The target was a pentapeptide repeat-containing protein from Enterobacterales.

Target sequence: FMLCDFSGADLTGTEFIGCQFYDRDSRQGGNFSRVILKDASFRSCDLSMADFRYASALGLEIRECRAQG

Starting antibody Fv: VH: QVQLQQSGPRLVRPSQTLSLTCAISGDSSDNIVSSDSWIRQSPSRGLEWLGRTYSRLKWSNDYAVSVKSRITVNPDTSRNQFTLQLNSVTPEDTALYYCARLEYDISIPKLRKSFYWGQGTLVTVSS VL: QSALTQPASVSGSPGQSITISCTGTSSNIGYHDFVNWYQQHPDKAPKVLLYEVDQRPSGVSSRFSGSKSGNTASLTISGLQAEDQADYHCSSSDISGLRVFGGGTKLTVL

Predicted structure:
Amino acid sequence: FMLCDFSGADLTGTEFIGCQFYDRDSRQGGNFSRVILKDASFRSCDLSMADFRYASALGLEIRECRAQG
Amino acid sequence: QVQLQQSGPRLVRPSQTLSLTCAISGDSSDNIVSSDSWIRQSPSRGLEWLGRTYSRLKWSNDYAVSVKSRITVNPDTSRNQFTLQLNSVTPEDTALYYCARLEYDISIPKLRKSFYWGQGTLVTVSS
Amino acid sequence: QSALTQPASVSGSPGQSITISCTGTSSNIGYHDFVNWYQQHPDKAPKVLLYEVDQRPSGVSSRFSGSKSGNTASLTISGLQAEDQADYHCSSSDISGLRVFGGGTKLTVL
Repeated sequence: FMLCDFSGADLTGTEFIGCQFYDRDSRQGGNFSRVILKDASFRSCDLSMADFRYASALGLEIRECRAQG
Repeated sequence: QVQLQQSGPRLVRPSQTLSLTCAISGDSSDNIVSSDSWIRQSPSRGLEWLGRTYSRLKWSNDYAVSVKSRITVNPDTSRNQFTLQLNSVTPEDTALYYCARLEYDISIPKLRKSFYWGQGTLVTVSS
Repeated sequence: QSALTQPASVSGSPGQSITISCTGTSSNIGYHDFVNWYQQHPDKAPKVLLYEVDQRPSGVSSRFSGSKSGNTASLTISGLQAEDQADYHCSSSDISGLRVFGGGTKLTVL
């Protein structure tokens, strides 16, 4: 399990299925700040504590994800 | 605040298509990711989830197995609404129909869910 | 028959705690934690009380709490009040991402 830092990445059209972006030990969520998420999708992921500030989210889908925090 | 307003006929004849519309009003933001569903309720079967569309992408739908062959849920982003079409109805499709929206707010560091329901539309299927 | 099993009715006196069960299978409740609870007063649309098993939306009293063990989710209402008299429903997504409901529970406050 590693720190999930995607900041600044281009994730256009990427599909995330069943991904655990929350680290319970450090209490840190995935870092998606400034990412390009155009037409990307998250399904059944743990997006607890995730940071999406300044992300480009046109066409982004979120399907049954955890959003605790 | 988001509000869902339903419209459509209250009486449909057997073998015809049931069509309902859910209009969405209130502030919308580029930082909201949502999905829109139809649910129905009857005394004999309780609540039944029928299907869902994802309002930011028009081609991603999920449908309950029991109605999959007869149902279409379509977004209409130009009118900020979504529709239900249920083909070949029988009296067993008589129910109170609800539209509902789930929103994820991505503008803050902690993702937040919000839930909204329409007022309900009683549809009777009978000759 | 509903995909999730709830008791048809429960009752309690003001101030008591009551629990409503919702039992599914390893393909829905037992598969992951996407269980919702809804409160429905007569002639009103359902209102989400809890999501993700135990998460309360803004404005929902802390008297409502949830848990899950194996294939069974539970809603607990503590400090029962007259306005809690309503129908209560559970739902869960299944392994295919579809959503299924319980048959509903009528709560009577004595």

All structures and binding effects described here came from computation rather than measurement.

The first candidate carried H:Arg56Ile in CDR-H2 (H: and L: mark the binder's heavy and light chains, each numbered sequentially; target residues have no prefix). In the starting design, which served as the reference, this arginine lay against Gly59. Predicted engagement of the target waned sharply. The variant could not be placed reliably, so its contacts were unknown. A short, branched isoleucine probably lacked arginine's reach and its capacity to hydrogen-bond to exposed backbone.

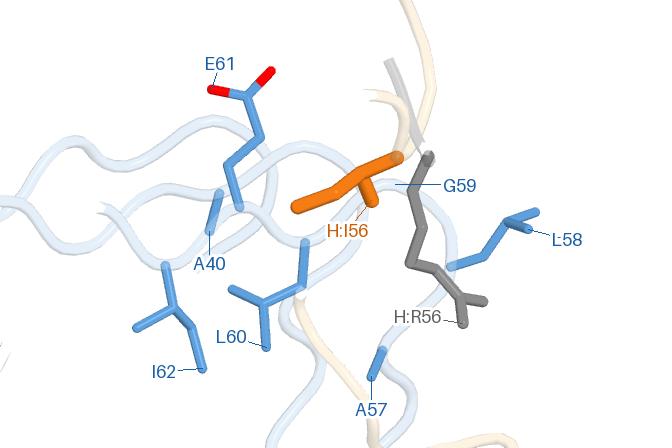
H:Arg56Ile overlaid on the reference pose near Gly59, Leu60 and Glu61, with the old side chain gray, the new one orange and target residues blue. In every panel, a dashed line is a polar contact in that particular model; a bond that most other predictions lack is treated as absent in the text.

The mutation L:Ser93Gly removed a small CDR-L3 side chain that rested against Glu64. With glycine there, the binder was expected to hold the target less avidly. No dependable structure emerged, but losing a hydroxyl able to pair with the Glu64 carboxylate was a plausible cost.

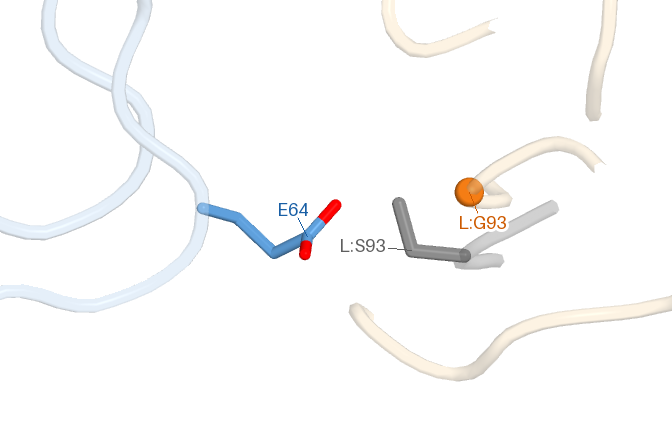
L:Ser93Gly beside the target's Glu64.

In CDR-L1, L:Phe34Asn replaced a ring that lay across Glu64, Cys65 and Arg66. Under this mutation, the modelled interaction was strongly disfavoured. The binding geometry was left uncertain. A small, polar amide presumably could not cover this stretch of the target as a broad aromatic face had.

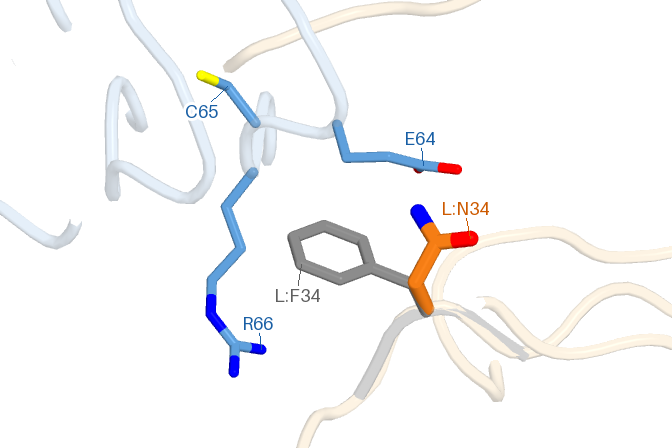
L:Phe34Asn overlaid on the reference pose, with Glu64, Cys65 and Arg66.

The next candidate, H:Tyr104Leu, altered a CDR-H3 tyrosine that pressed on Ile62 and hydrogen-bonded to the Cys65 backbone. The computed verdict was weaker binding than the reference. New contacts could not be assigned with confidence. Leucine remained hydrophobic but had neither ring nor hydroxyl, which suggested that hydrophobicity alone was insufficient here.

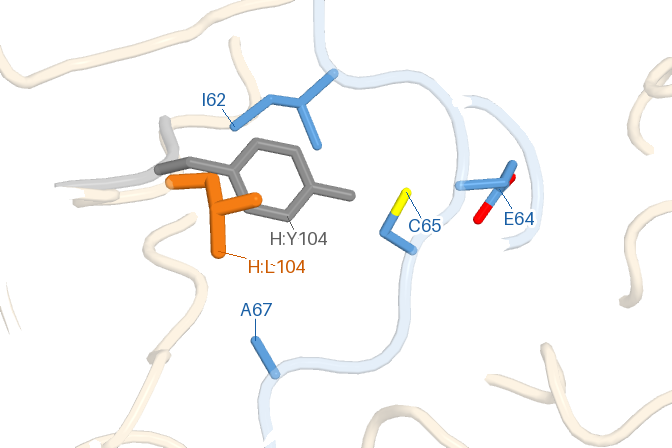
H:Tyr104Leu overlaid on the reference pose, with Ile62, Cys65 and Ala67.

Further along that loop, H:Ile106Leu exchanged a residue touching Phe52 for its isomer. Of the two designs, the better predicted binder was the variant, which became the reference. Leucine still met Phe52, and H:Asn31 gained a hydrogen bond to the Ala55 backbone. Moving the branch point one carbon outward may have eased the fit against the phenylalanine and let neighbouring loops settle differently.

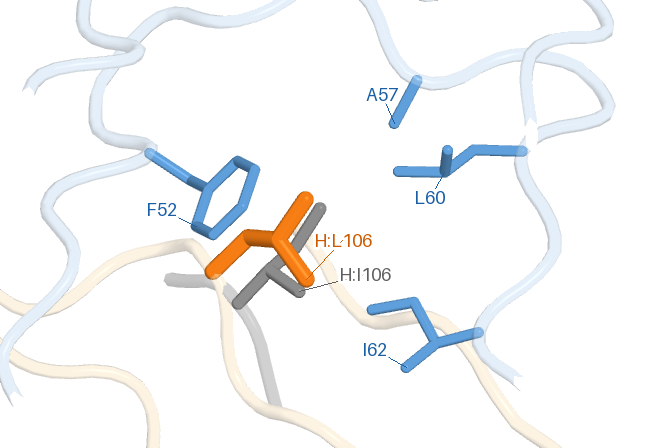
H:Ile106Leu among Phe52, Ala57, Leu60 and Ile62.

On that background, L:Glu52Arg reversed a charge in CDR-L2. The glutamate had leaned on Arg66 and formed hydrogen bonds with Gln68 and the Ala67 backbone. Computed engagement fell steeply. There was no trustworthy placement to inspect, but a positive charge beside Arg66 would likely have been repelled, and arginine could not accept hydrogen bonds as a carboxylate does.

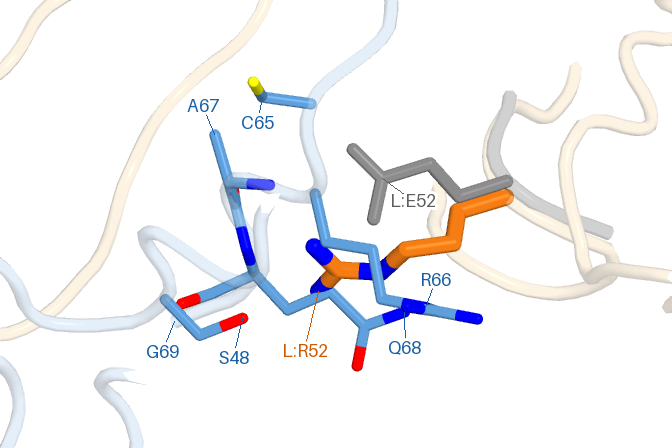
L:Glu52Arg overlaid on the reference pose, with Arg66, Ala67 and Gln68.

The mutation H:Ile108Gln put a polar side chain at a CDR-H3 position that only grazed Asp51 and Arg53. With it, the binder was predicted to bind less avidly than the reference. Glutamine kept a faint contact with Arg53. Elsewhere, H:Asn31 lost its bond to Ala55, H:Tyr104 came away from Ala67, and H:Pro109 no longer sat firmly on Arg53. The loop seemed to have shifted, although these losses alone did not establish the cause.

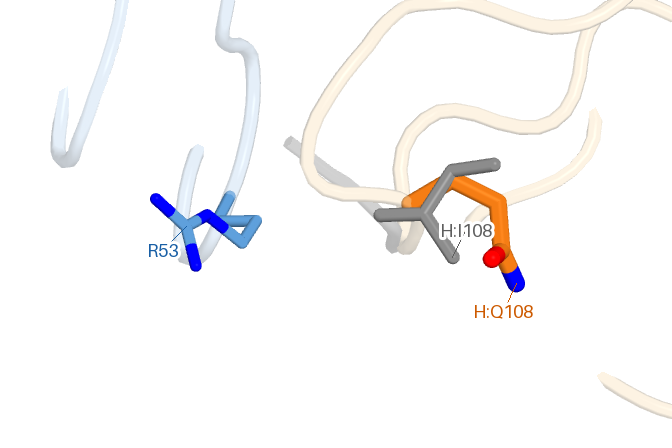
H:Ile108Gln near the target's Arg53.

Another candidate, L:Ser93Phe, introduced a ring where the reference serine hydrogen-bonded to Glu64. Interaction with the target was disfavoured in the prediction. Phenylalanine rested against Glu64 without forming the hydrogen bond. A bulky nonpolar group was probably a poor neighbour for a carboxylate that had been paired with a small hydroxyl.

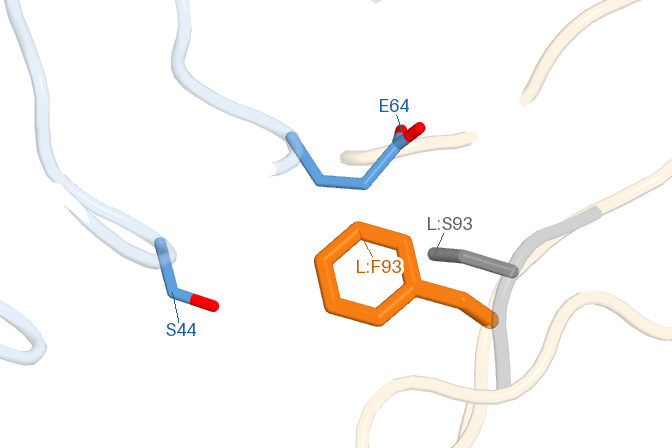
L:Ser93Phe with Ser44 and Glu64.

With H:Ile108Gly, the side chain that skimmed Asp51 and Arg53 was removed altogether. The prediction was improved binding, and this candidate, which retained H:Leu106, became the reference. Glycine stayed at the fringe of the same residues, while H:Lys110 gained packing against Gly69 and a hydrogen bond to its backbone. The contacts that H:Asn31, H:Tyr104 and H:Pro109 had lost in the glutamine variant were lost here too, so they could not explain the opposite outcomes. Glycine perhaps allowed a turn that both larger residues resisted.

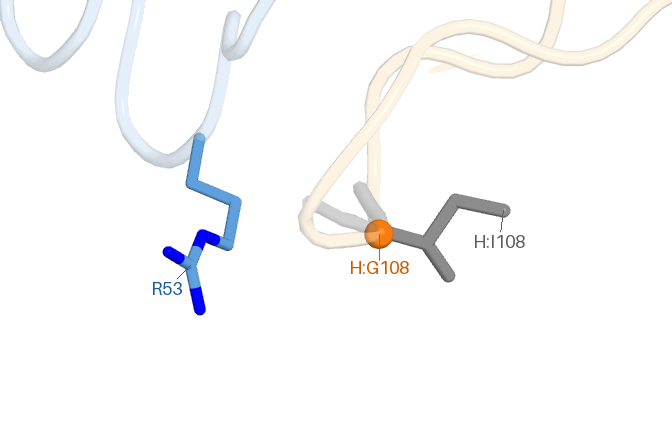
H:Ile108Gly near the target's Arg53.

Next, H:Tyr104Arg placed a flexible cation where tyrosine contacted Ile62 and bonded to the Cys65 backbone. Modelled engagement of the target waned greatly. The complex was too uncertain to read. Taken with the leucine result, this suggested a need for both nonpolar packing and a well-positioned polar tip, with charge beside Ile62 bringing a further penalty.

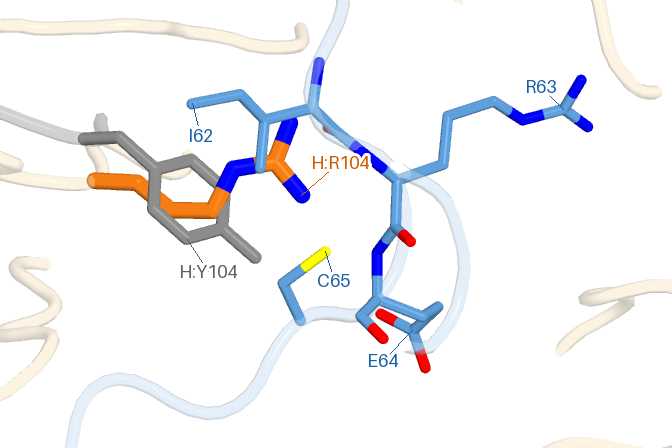
H:Tyr104Arg overlaid on the reference pose, with Ile62, Arg63, Glu64 and Cys65.

The L:Ser93His candidate substituted a polar ring for the serine, which now both touched Glu64 and hydrogen-bonded to it. With histidine, less avid binding was expected. Both local contacts survived, but the salt bridge from L:Arg99 to Glu64 disappeared. The ring may have crowded the site. Together, the glycine, phenylalanine and histidine variants pointed to a need for a hydrogen-bonding group that was also small.

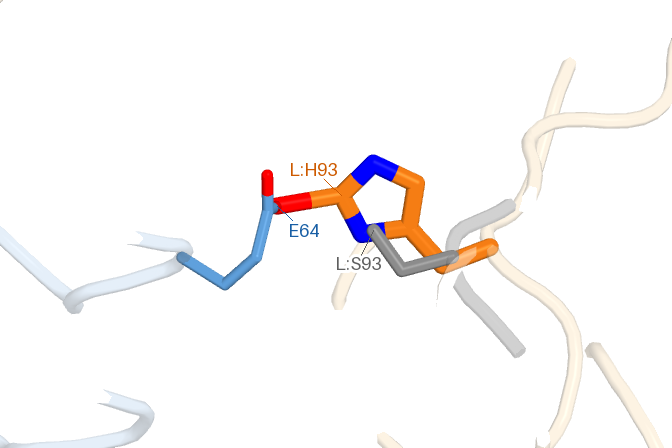
L:Ser93His beside the target's Glu64.

Back in CDR-H3, H:Pro109Gly replaced a proline in marginal contact with Met49, Ala50, Asp51 and Arg53. Under this mutation, the computed interaction was disfavoured. Glycine brushed the same residues. Elsewhere, H:Lys58 gained a salt bridge to Glu15 and H:Trp59 settled on Ser41 and Glu61, while H:Tyr54 left Glu61 and L:Arg99 lost its bridge to Glu64. These mixed changes gave no clear explanation, though consecutive glycines might have made the loop too mobile.

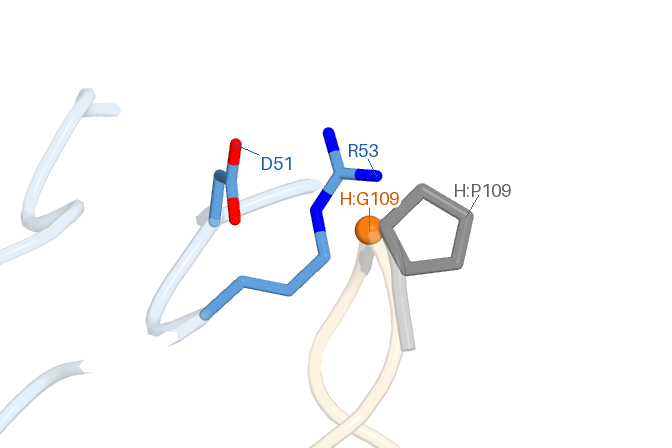
H:Pro109Gly with Asp51 and Arg53.

The mutation H:Leu106Arg brought a charge to the position where leucine lay against Phe52. The computed verdict was far weaker binding than the reference. No reliable arrangement of the partners was obtained. Isoleucine and leucine had both offered Phe52 a compact nonpolar surface, whereas burying a guanidinium group there would probably have been costly.

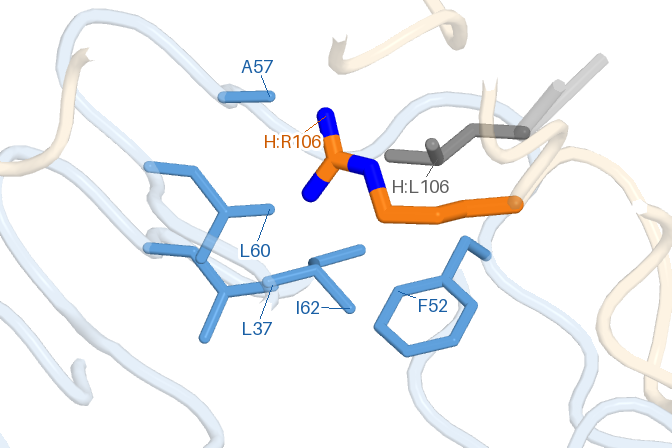
H:Leu106Arg overlaid on the reference pose, with Leu37, Phe52, Leu60 and Ile62.

One position along, H:Ser107Arg replaced a serine that scarcely reached Arg53. Between this candidate and the reference, the better predicted binder was the candidate, and the mutation was carried forward. The new arginine itself made only glancing contact with Arg53. However, H:Asn31 regained its bond to the Ala55 backbone, the H:Arg56 backbone bonded to Glu61, and H:Lys58 met Ser41. Contact between H:Tyr54 and Glu61 was lost, as was the bridge from L:Arg99 to Glu64. Local contacts did not account for the gain, which may have come indirectly from repositioned loops.

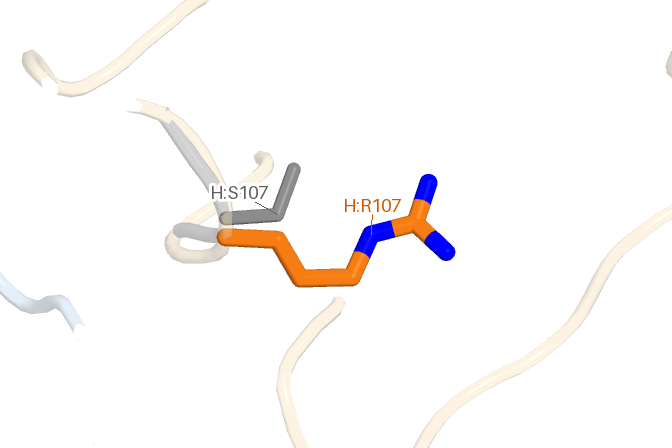
H:Ser107Arg, with no target residue near enough to be drawn.

In CDR-L3, L:Ser96Asp added a negative charge where serine lay at the edge of contact with Arg63. Predicted engagement persisted essentially unchanged, and the reference was kept. Aspartate remained just as peripheral and formed no salt bridge, probably because it was too distant or too exposed to solvent.

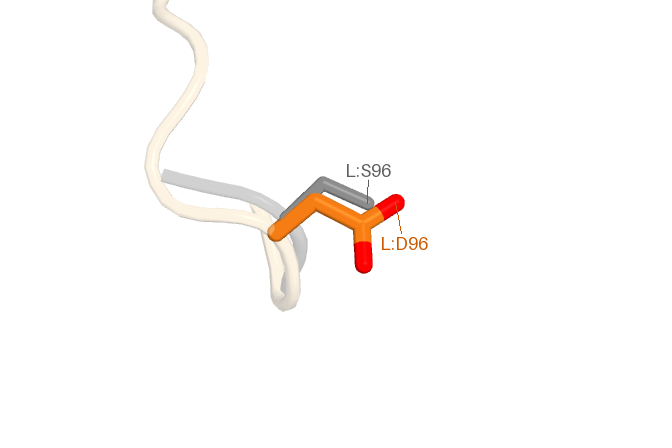
L:Ser96Asp, with no target residue near enough to be drawn.

The best design of the series combined H:Ile106Leu, H:Ser107Arg and H:Ile108Gly, and was predicted to bind far better than the starting Fv.

Its sequence: VH: QVQLQQSGPRLVRPSQTLSLTCAISGDSSDNIVSSDSWIRQSPSRGLEWLGRTYSRLKWSNDYAVSVKSRITVNPDTSRNQFTLQLNSVTPEDTALYYCARLEYDLRGPKLRKSFYWGQGTLVTVSS VL: QSALTQPASVSGSPGQSITISCTGTSSNIGYHDFVNWYQQHPDKAPKVLLYEVDQRPSGVSSRFSGSKSGNTASLTISGLQAEDQADYHCSSSDISGLRVFGGGTKLTVL

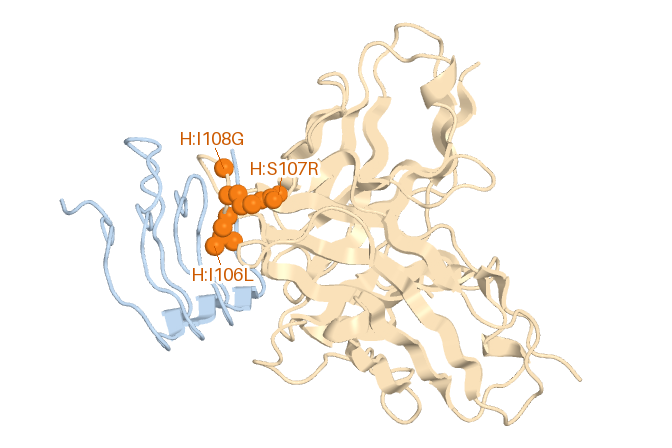
The final complex, with the target pale blue, the binder pale orange and the mutated side chains as orange spheres.

Overall, the predictions favoured a binder that met the target's Phe52 and Ile62 with uncharged side chains: leucine at H:106 and tyrosine at H:104, the latter also bonding to the Cys65 backbone. Along Glu64 to Gln68, they favoured a small hydroxyl at L:93, an aromatic ring at L:34 and a carboxylate at L:52 beside Arg66. At H:56 they preferred the long, polar arginine, which in the final model bonded to the backbone of Ala57 and Leu60. H:Lys58, H:Trp59, H:Lys110, H:Leu111 and H:Lys113 also formed much of the modelled interface, but were never varied.

At the CDR-H3 tip, arginine at H:107, glycine at H:108 and proline at H:109 were preferred despite little direct contact, probably through loop shape. The changes to avoid most, by predicted binding, were arginine at H:104, H:106 or L:52, asparagine at L:34 and isoleucine at H:56. Enlarging or removing the L:Ser93 side chain carried a smaller but clear predicted cost.